# Side-chain substitutions in a minibinder against a NIPSNAP protein

The target was a NIPSNAP domain-containing protein from Burkholderiaceae: MIVEQRTYTVDMHKLKAWLDVWENYALPVQLDHVAAFDGTFLGMFVTDIGPLNEVTHLWRHQSLASREQMRAALESDPRWAVYRREVDRLAPMLAMRSVILRPTSFSPQLDTRSVAA

The starting design was a 75-residue minibinder: GELDFSGLSKAERKAAKASVDDEMDSLYRQYLKEYPEAVAEVPYEDGDFYAVLKKTGNAKYKRYKALDKVSKALQ

Folding the sequences together gives this model.
């Protein structure tokens, strides 16, 4: 079980537009593929205090191998190609970082679908 | 064949995949411990942590790819 933390540094003039593009084009496709590999979207957070042009989102995956397989399936989906074209047109990204985290034994359960079931 | 899992239930395939995936993740982490500079070579924009394992001739990469075939077949 792993958590991926992705942090995007974006152009402030394009931040709101990118959040709309992501919610409408990326999120539905990512939710489908992450669910197919028994993963979970944990949330997306805009910086409120700090570097205001940074956005962070977290994903739970069963393993690094499962994440890689999920990413390959996502990148082969024609709906993801639509999202990529919208992102390329908008050109919002200044930087992106990814970190892989291992939950501690005392971390709360982060998979809301597992909690709901 | 090695890739014939038709005798396993859905729950058994999921448990077997978790075990195979744990070995794959262990190989990747062992590689990074041996070559900590490889983390600095991962393209951080995409977060492709397996890119460093694609280097030709690495024994851990060859084993990882063999296990990946089994893992995909268990999905």
């Amino acid at each position: 079980m792993i958590v991926e933390q992705r942090t995007y540094t974006v152009d402030m003039h394009k931040l709101k537009a990118w959040l709309d593009v992501w919610e409408n084009y990326a999120l539905p496709v990512q939710l489908d593929h992450v669910a197919a590999f028994d993963g979970t979207f944990l949330g997306m957070f805009v910086t409120d205090i700090g570097p205001l042009n940074e956005v962070t989102h977290l994903w739970r995956h069963q393993s690094l191998a499962s994440r890689e397989q999920m990413r390959a399936a996502l990148e082969s989906d024609p709906r993801w190609a639509v999202y990529r074209r919208e992102v390329d047109r908008l050109a919002p990204m200044l930087a992106m970082r990814s970190v892989i985290l291992r939950p501690t034994s005392f971390s709360p359960q982060l998979d809301t679908r597992s909690v709901a079931a | 064949g090695e890739l014939d899992f038709s005798g396993l239930s859905k729950a058994e395939r999921k448990a077997a995949k978790a075990s195979v995936d744990d070995e794959m993740d262990s190989l990747y982490r062992q590689y990074l411990k041996e070559y900590p500079e490889a983390v600095a070579e991962v393209p951080y924009e995409d977060g492709d942590f397996y890119a460093v394992l694609k280097k030709t001739g690495n024994a851990k990469y060859k084993r990882y790819k063999a296990l990946d075939k089994v893992s995909k077949a268990l999905q």

The site centred on a target helix running through Leu64, Ala65, Arg67, Glu68 and Gln69, with Ser63 just before it and strand residues Met96 and Ile100 nearby. The binder met this surface mainly with helices 1, 3 and 4 and the loop preceding helix 3.

All complexes were modelled, so structures and binding outcomes alike were predictions rather than measurements. Each variant was compared with its parent sequence, the best design up to that point.

## Y28V

Binder Tyr28, in helix 1, rested against target Leu64. With valine there, the variant beat the parent sequence on predicted affinity and replaced it. Val28 only grazed Leu64, suggesting that the large ring was unnecessary, although the contacts did not explain the gain.

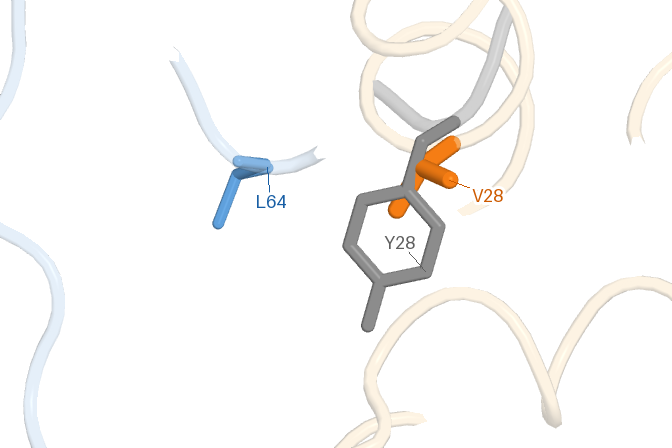
Y28V beside target Leu64, with the old side chain gray, the new one orange and target residues blue. Each close-up shows one of several predicted models, with close polar atoms joined by dashes; the text follows the consensus of the predictions, so the two can differ.

## Y44A and Q75E

Binder loop residue Tyr44 lay against target Met96 and Arg97, while the terminal Gln75 hydrogen-bonded to the backbone of target Ala36 and touched Phe37. With alanine and glutamate in their places, the modelled interaction was strongly disfavoured, and both were dropped. No reliable binding arrangement emerged. Lost packing or a lost hydrogen-bond donor could have been responsible.

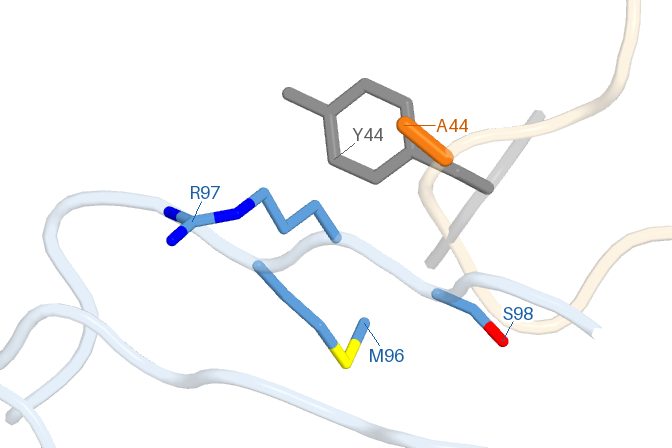
Y44A near target Met96, Arg97 and Ser98.

## K72L

Binder Lys72, in helix 4, leaned on target Gln69. The leucine variant's computed affinity rose above that of the parent sequence, and K72L was carried forward. Leu72 kept the same partner, perhaps covering it with less cost in flexibility and desolvation than lysine.

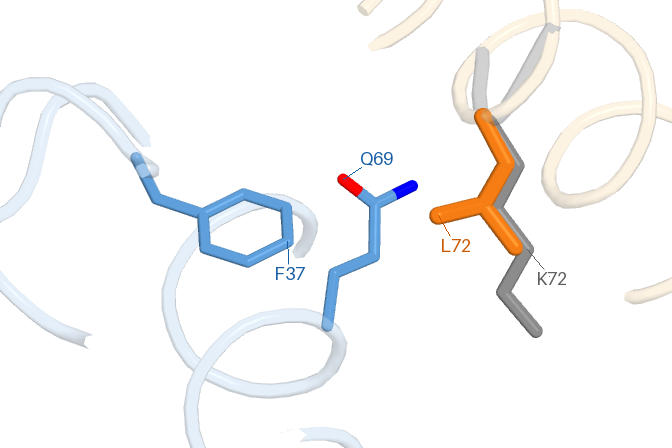
K72L near target Phe37 and Gln69.

## D68I

Binder Asp68, also in helix 4, hydrogen-bonded to target Gln69. With isoleucine, predicted association deteriorated sharply, so aspartate stayed. The variant could not be placed with confidence. An isoleucine side chain cannot hydrogen-bond, which probably left the target's amide short of a partner.

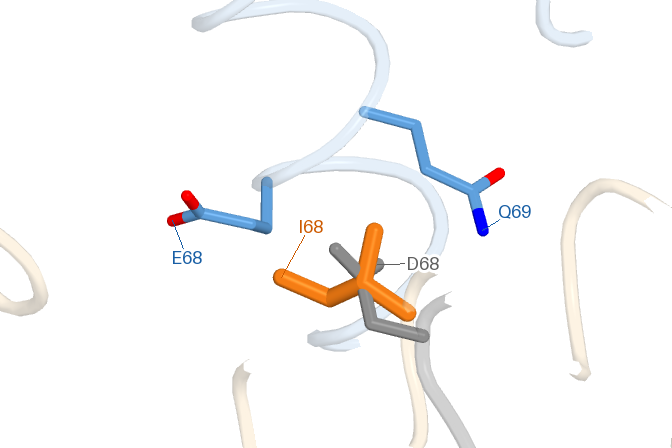
D68I near target Glu68 and Gln69.

## Y50V

Binder Tyr50, in helix 3, sat against target Glu68. The valine variant was predicted to bind about as strongly as the parent sequence, which was retained. Val50 still reached Glu68, so the ring and hydroxyl apparently added little.

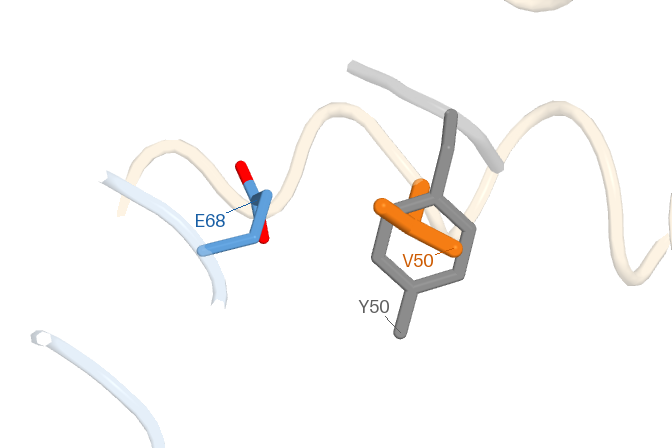
Y50V beside target Glu68.

## K14H and M24F

In binder helix 1, Lys14 brushed target Asp38 and Met24 covered target Ala65. With histidine and phenylalanine respectively, the variant lost heavily on predicted affinity and was discarded.

His14 made no lasting contact, while Phe24 spread across target Leu64, Ala65 and Glu68. The binder shifted: its Phe49 gained contact with Glu68, but its Asp21, Tyr44 and Tyr50 each lost packing. The new ring may have displaced the helix, though neither substitution was tested alone.

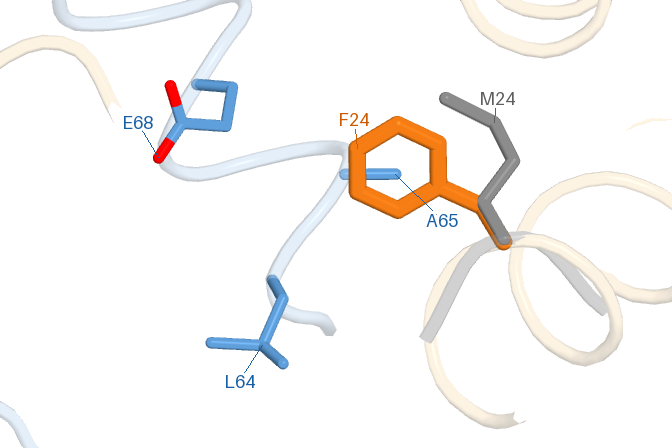
M24F near target Leu64, Ala65 and Glu68.

## L72Y

Binder Leu72, lying against target Gln69, became tyrosine. The computed interaction was strongly disfavoured, and leucine remained.

Tyr72 scarcely reached Gln69, and the binder moved. Its Glu41 met target Thr9 and Ala95 but approached the like-charged Glu54, while packing against target Ser63 and Arg97 was lost. A space that accommodated lysine or leucine may have been unsuited to a rigid ring.

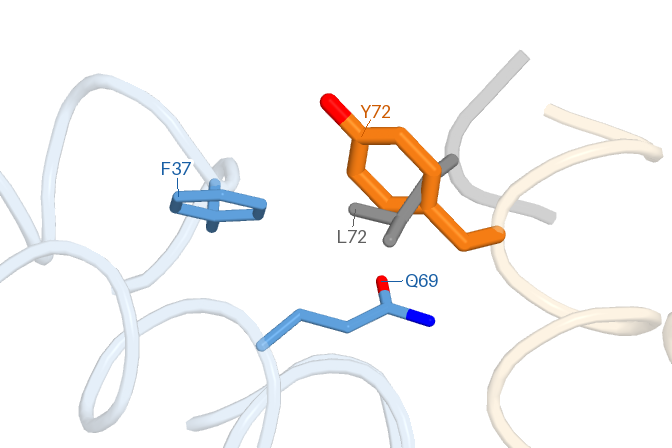
L72Y near target Phe37 and Gln69.

## D25M and F49N

Binder Asp25 touched target Ser63 and Leu64 and hydrogen-bonded to the backbone of Leu64 and Ala65. Binder Phe49, in helix 3, nestled among target Leu64, Arg67 and Ile100. With methionine and asparagine respectively, expected affinity sank far below that of the parent sequence, and neither was kept.

No dependable complex was obtained. Aspartate suits the exposed backbone NH groups at the start of a helix, and phenylalanine suits a largely nonpolar patch, so either loss could have mattered.

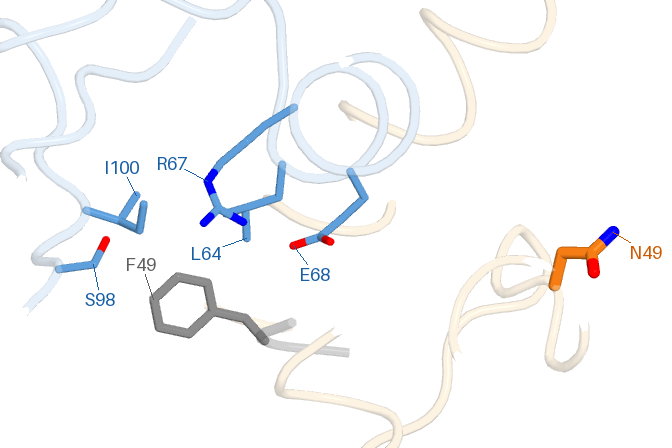
F49N overlaid on the parent complex near target Leu64, Arg67 and Ile100.

## D21E and D25N

Binder Asp21 hydrogen-bonded to target Ser63 and touched Ala65, one turn from Asp25 and its bonds to the target backbone. With glutamate at 21 and asparagine at 25, modelled association deteriorated greatly, and both aspartates were retained.

The binder's placement became uncertain. One substitution added a methylene and the other removed a charge, suggesting that this region required precise reach, negative charge or both.

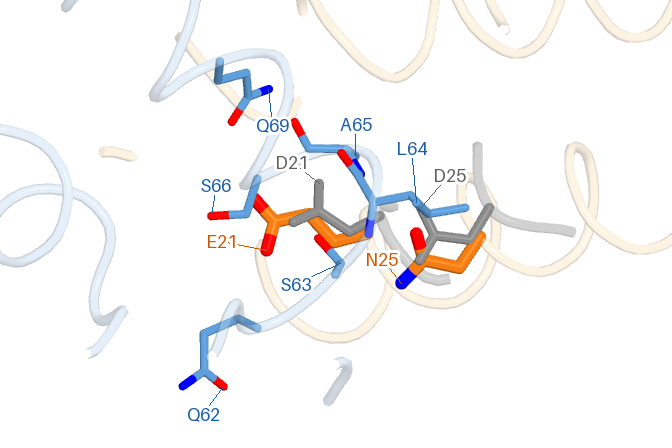
D21E and D25N overlaid on the parent complex near target Ser63, Leu64 and Ala65.

## K17R

Binder Lys17, in helix 1, donated a hydrogen bond to target Gln69. The arginine variant was predicted to bind less strongly than the parent sequence and was set aside. Arg17 preserved the bond, but binder Asp21 lost its packing against target Ser63, possibly because the broader guanidinium group nudged the helix.

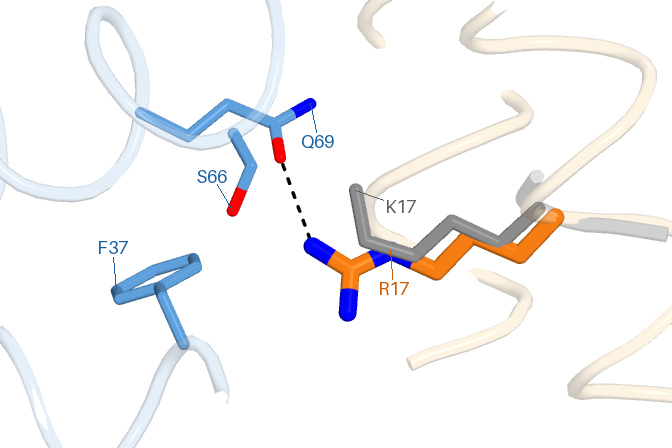
K17R near target Phe37, Ser66 and Gln69.

## Y44E and D48H

In the binder loop, Tyr44 touched target Arg97, and Asp48 sat near the like-charged target Glu68. With glutamate at 44 and histidine at 48, the variant won on predicted affinity and became the parent sequence.

Glu44 lay against target Met96. His48 hydrogen-bonded to target Glu68 and Glu75 and also contacted Arg71 and Ala72. Exchanging repulsion for hydrogen bonds plausibly helped, but this comparison could not divide the credit.

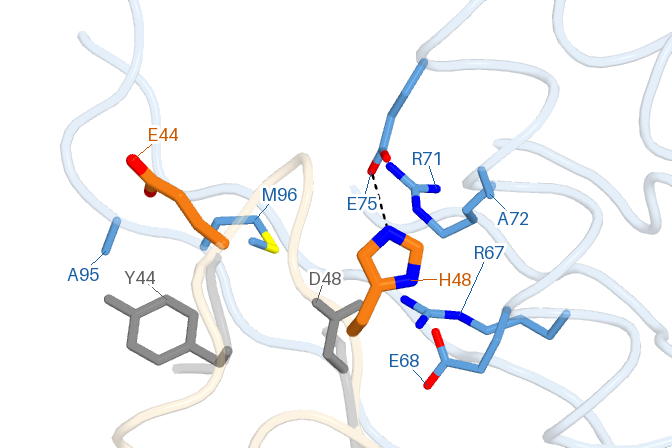
Y44E and D48H near target Glu68, Arg71, Ala72, Glu75 and Met96.

## E44Y

Binder Glu44, in contact with target Met96, reverted to tyrosine while His48 remained. The interaction was predicted to be strongly disfavoured, so glutamate stayed. No trustworthy binding geometry was found. Tyrosine had been tolerated alongside Asp48, suggesting that the two loop positions were coupled and that His48 was insufficient on its own.

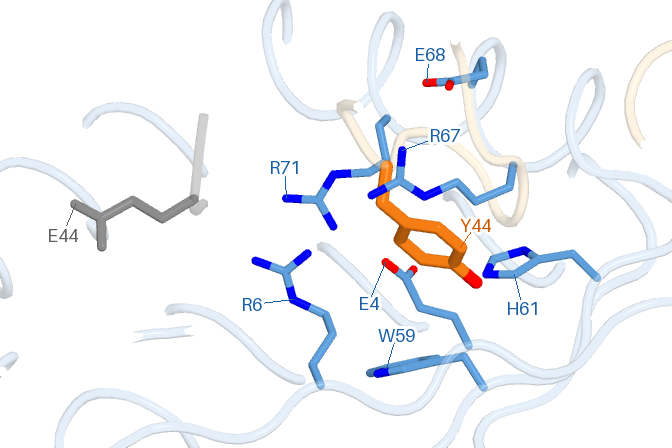
E44Y overlaid on the parent complex near target Arg6, Trp59, Arg67 and Arg71.

## E44I

Isoleucine next replaced binder Glu44 beside target Met96. Computed affinity fell below that of the parent sequence, which was kept.

Ile44 touched target Arg97 instead. Packing was lost between binder His48 and target Ala72, and between binder Asp21 and target Ser63. Glutamate may have positioned the His48 loop better than either isoleucine or tyrosine.

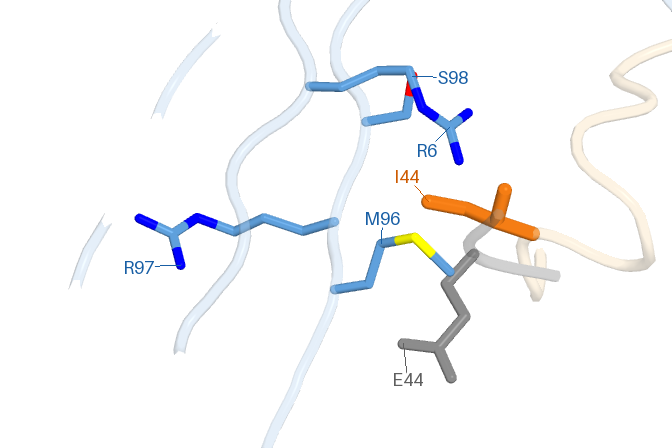
E44I near target Arg6, Met96 and Arg97, with the parent binder overlaid on the variant complex.

## K17S and H48E

Binder Lys17 hydrogen-bonded to target Gln69, and binder His48 bridged target Glu68 and Glu75. With serine and glutamate respectively, predicted association deteriorated severely, and the pair was rejected.

The modelled complex was too uncertain to interpret. Serine was perhaps too short to reach Gln69, and glutamate would have faced two acids, but these effects were not separated.

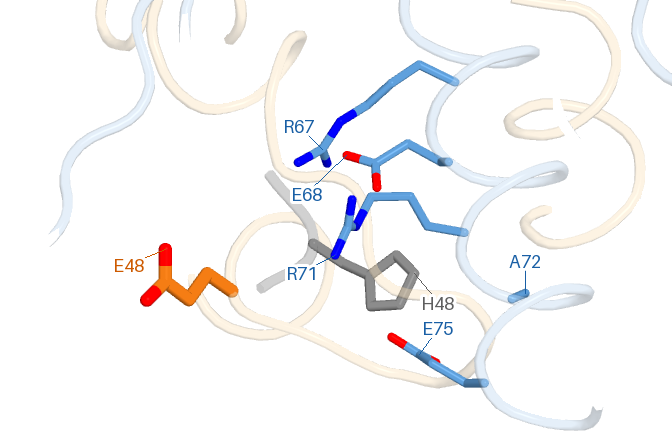
H48E overlaid on the parent complex near target Glu68, Arg71 and Glu75.

## D21L

Binder Asp21, which hydrogen-bonded to target Ser63 and touched Ala65, became leucine. The variant was expected to bind far less strongly than the parent sequence and was not adopted.

Leu21 retained only the Ala65 contact, and binder Lys17 lost its bond to target Gln69. Binder Asp46 no longer sat close to target Glu75, but any relief of repulsion was apparently outweighed. The Ser63 bond probably helped align helix 1.

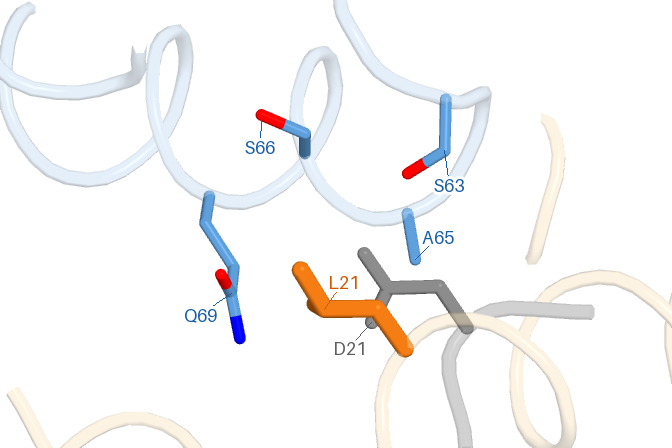
D21L near target Ser63, Ala65 and Gln69.

## E45M

Binder loop residue Glu45 hydrogen-bonded through its backbone to target Arg6 and Arg71. The methionine variant roughly tied on predicted affinity, and the parent sequence stood. Met45 lacked those bonds and only skimmed target Arg84 and Met96, so the contacts left the tie unexplained.

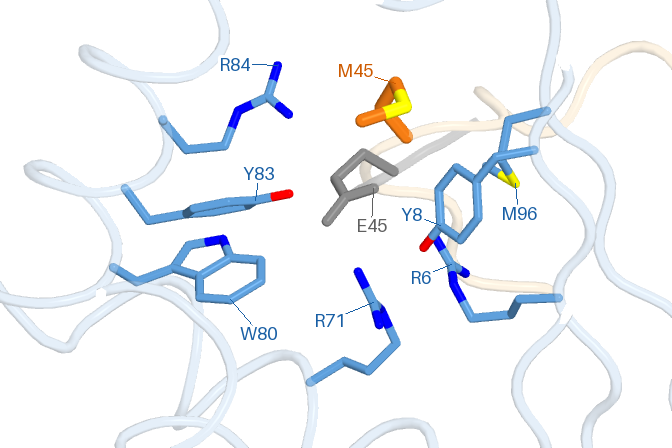
E45M near target Arg6, Arg71, Arg84 and Met96.

## The resulting design and the target's preferences

The best design combined Y28V, Y44E, D48H and K72L, and its predicted binding was far better than that of the start: GELDFSGLSKAERKAAKASVDDEMDSLVRQYLKEYPEAVAEVPEEDGHFYAVLKKTGNAKYKRYKALDKVSLALQ

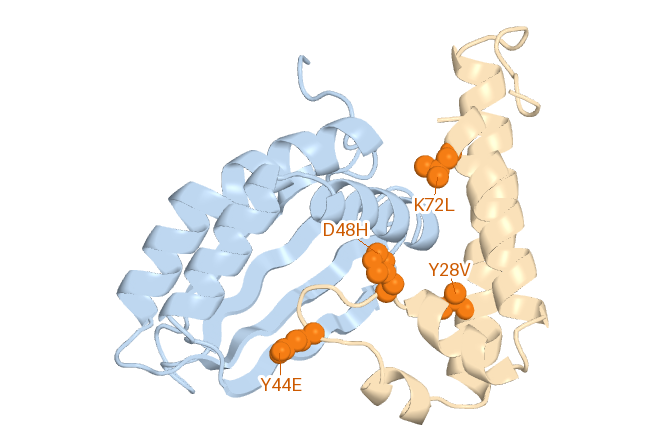
The final complex, with the target pale blue, the binder pale orange and side chains differing from the start as orange spheres.

The final interface was modelled with confidence, and the predictions favoured closely fitted polar groups along the target helix. Binder Asp21 and Asp25 engaged target Ser63 and the adjoining backbone, while binder Lys17, Asp68 and the untested Ser71 hydrogen-bonded to target Gln69. In the binder loop, the favoured pairing was glutamate at 44 with histidine at 48, the latter facing target Glu68 and Glu75.

For packing, the predictions favoured aliphatic side chains at binder positions 28 and 72, namely valine and leucine. Binder Phe49 covered target Leu64 and Ile100, although its contribution was never isolated, and binder positions 45 and 50 each tolerated the one substitution tried. The predictions argued against hydrophobic replacements for binder Asp21 or Asp68, arginine at 17, tyrosine at 72, and tyrosine or isoleucine at 44 once His48 was present.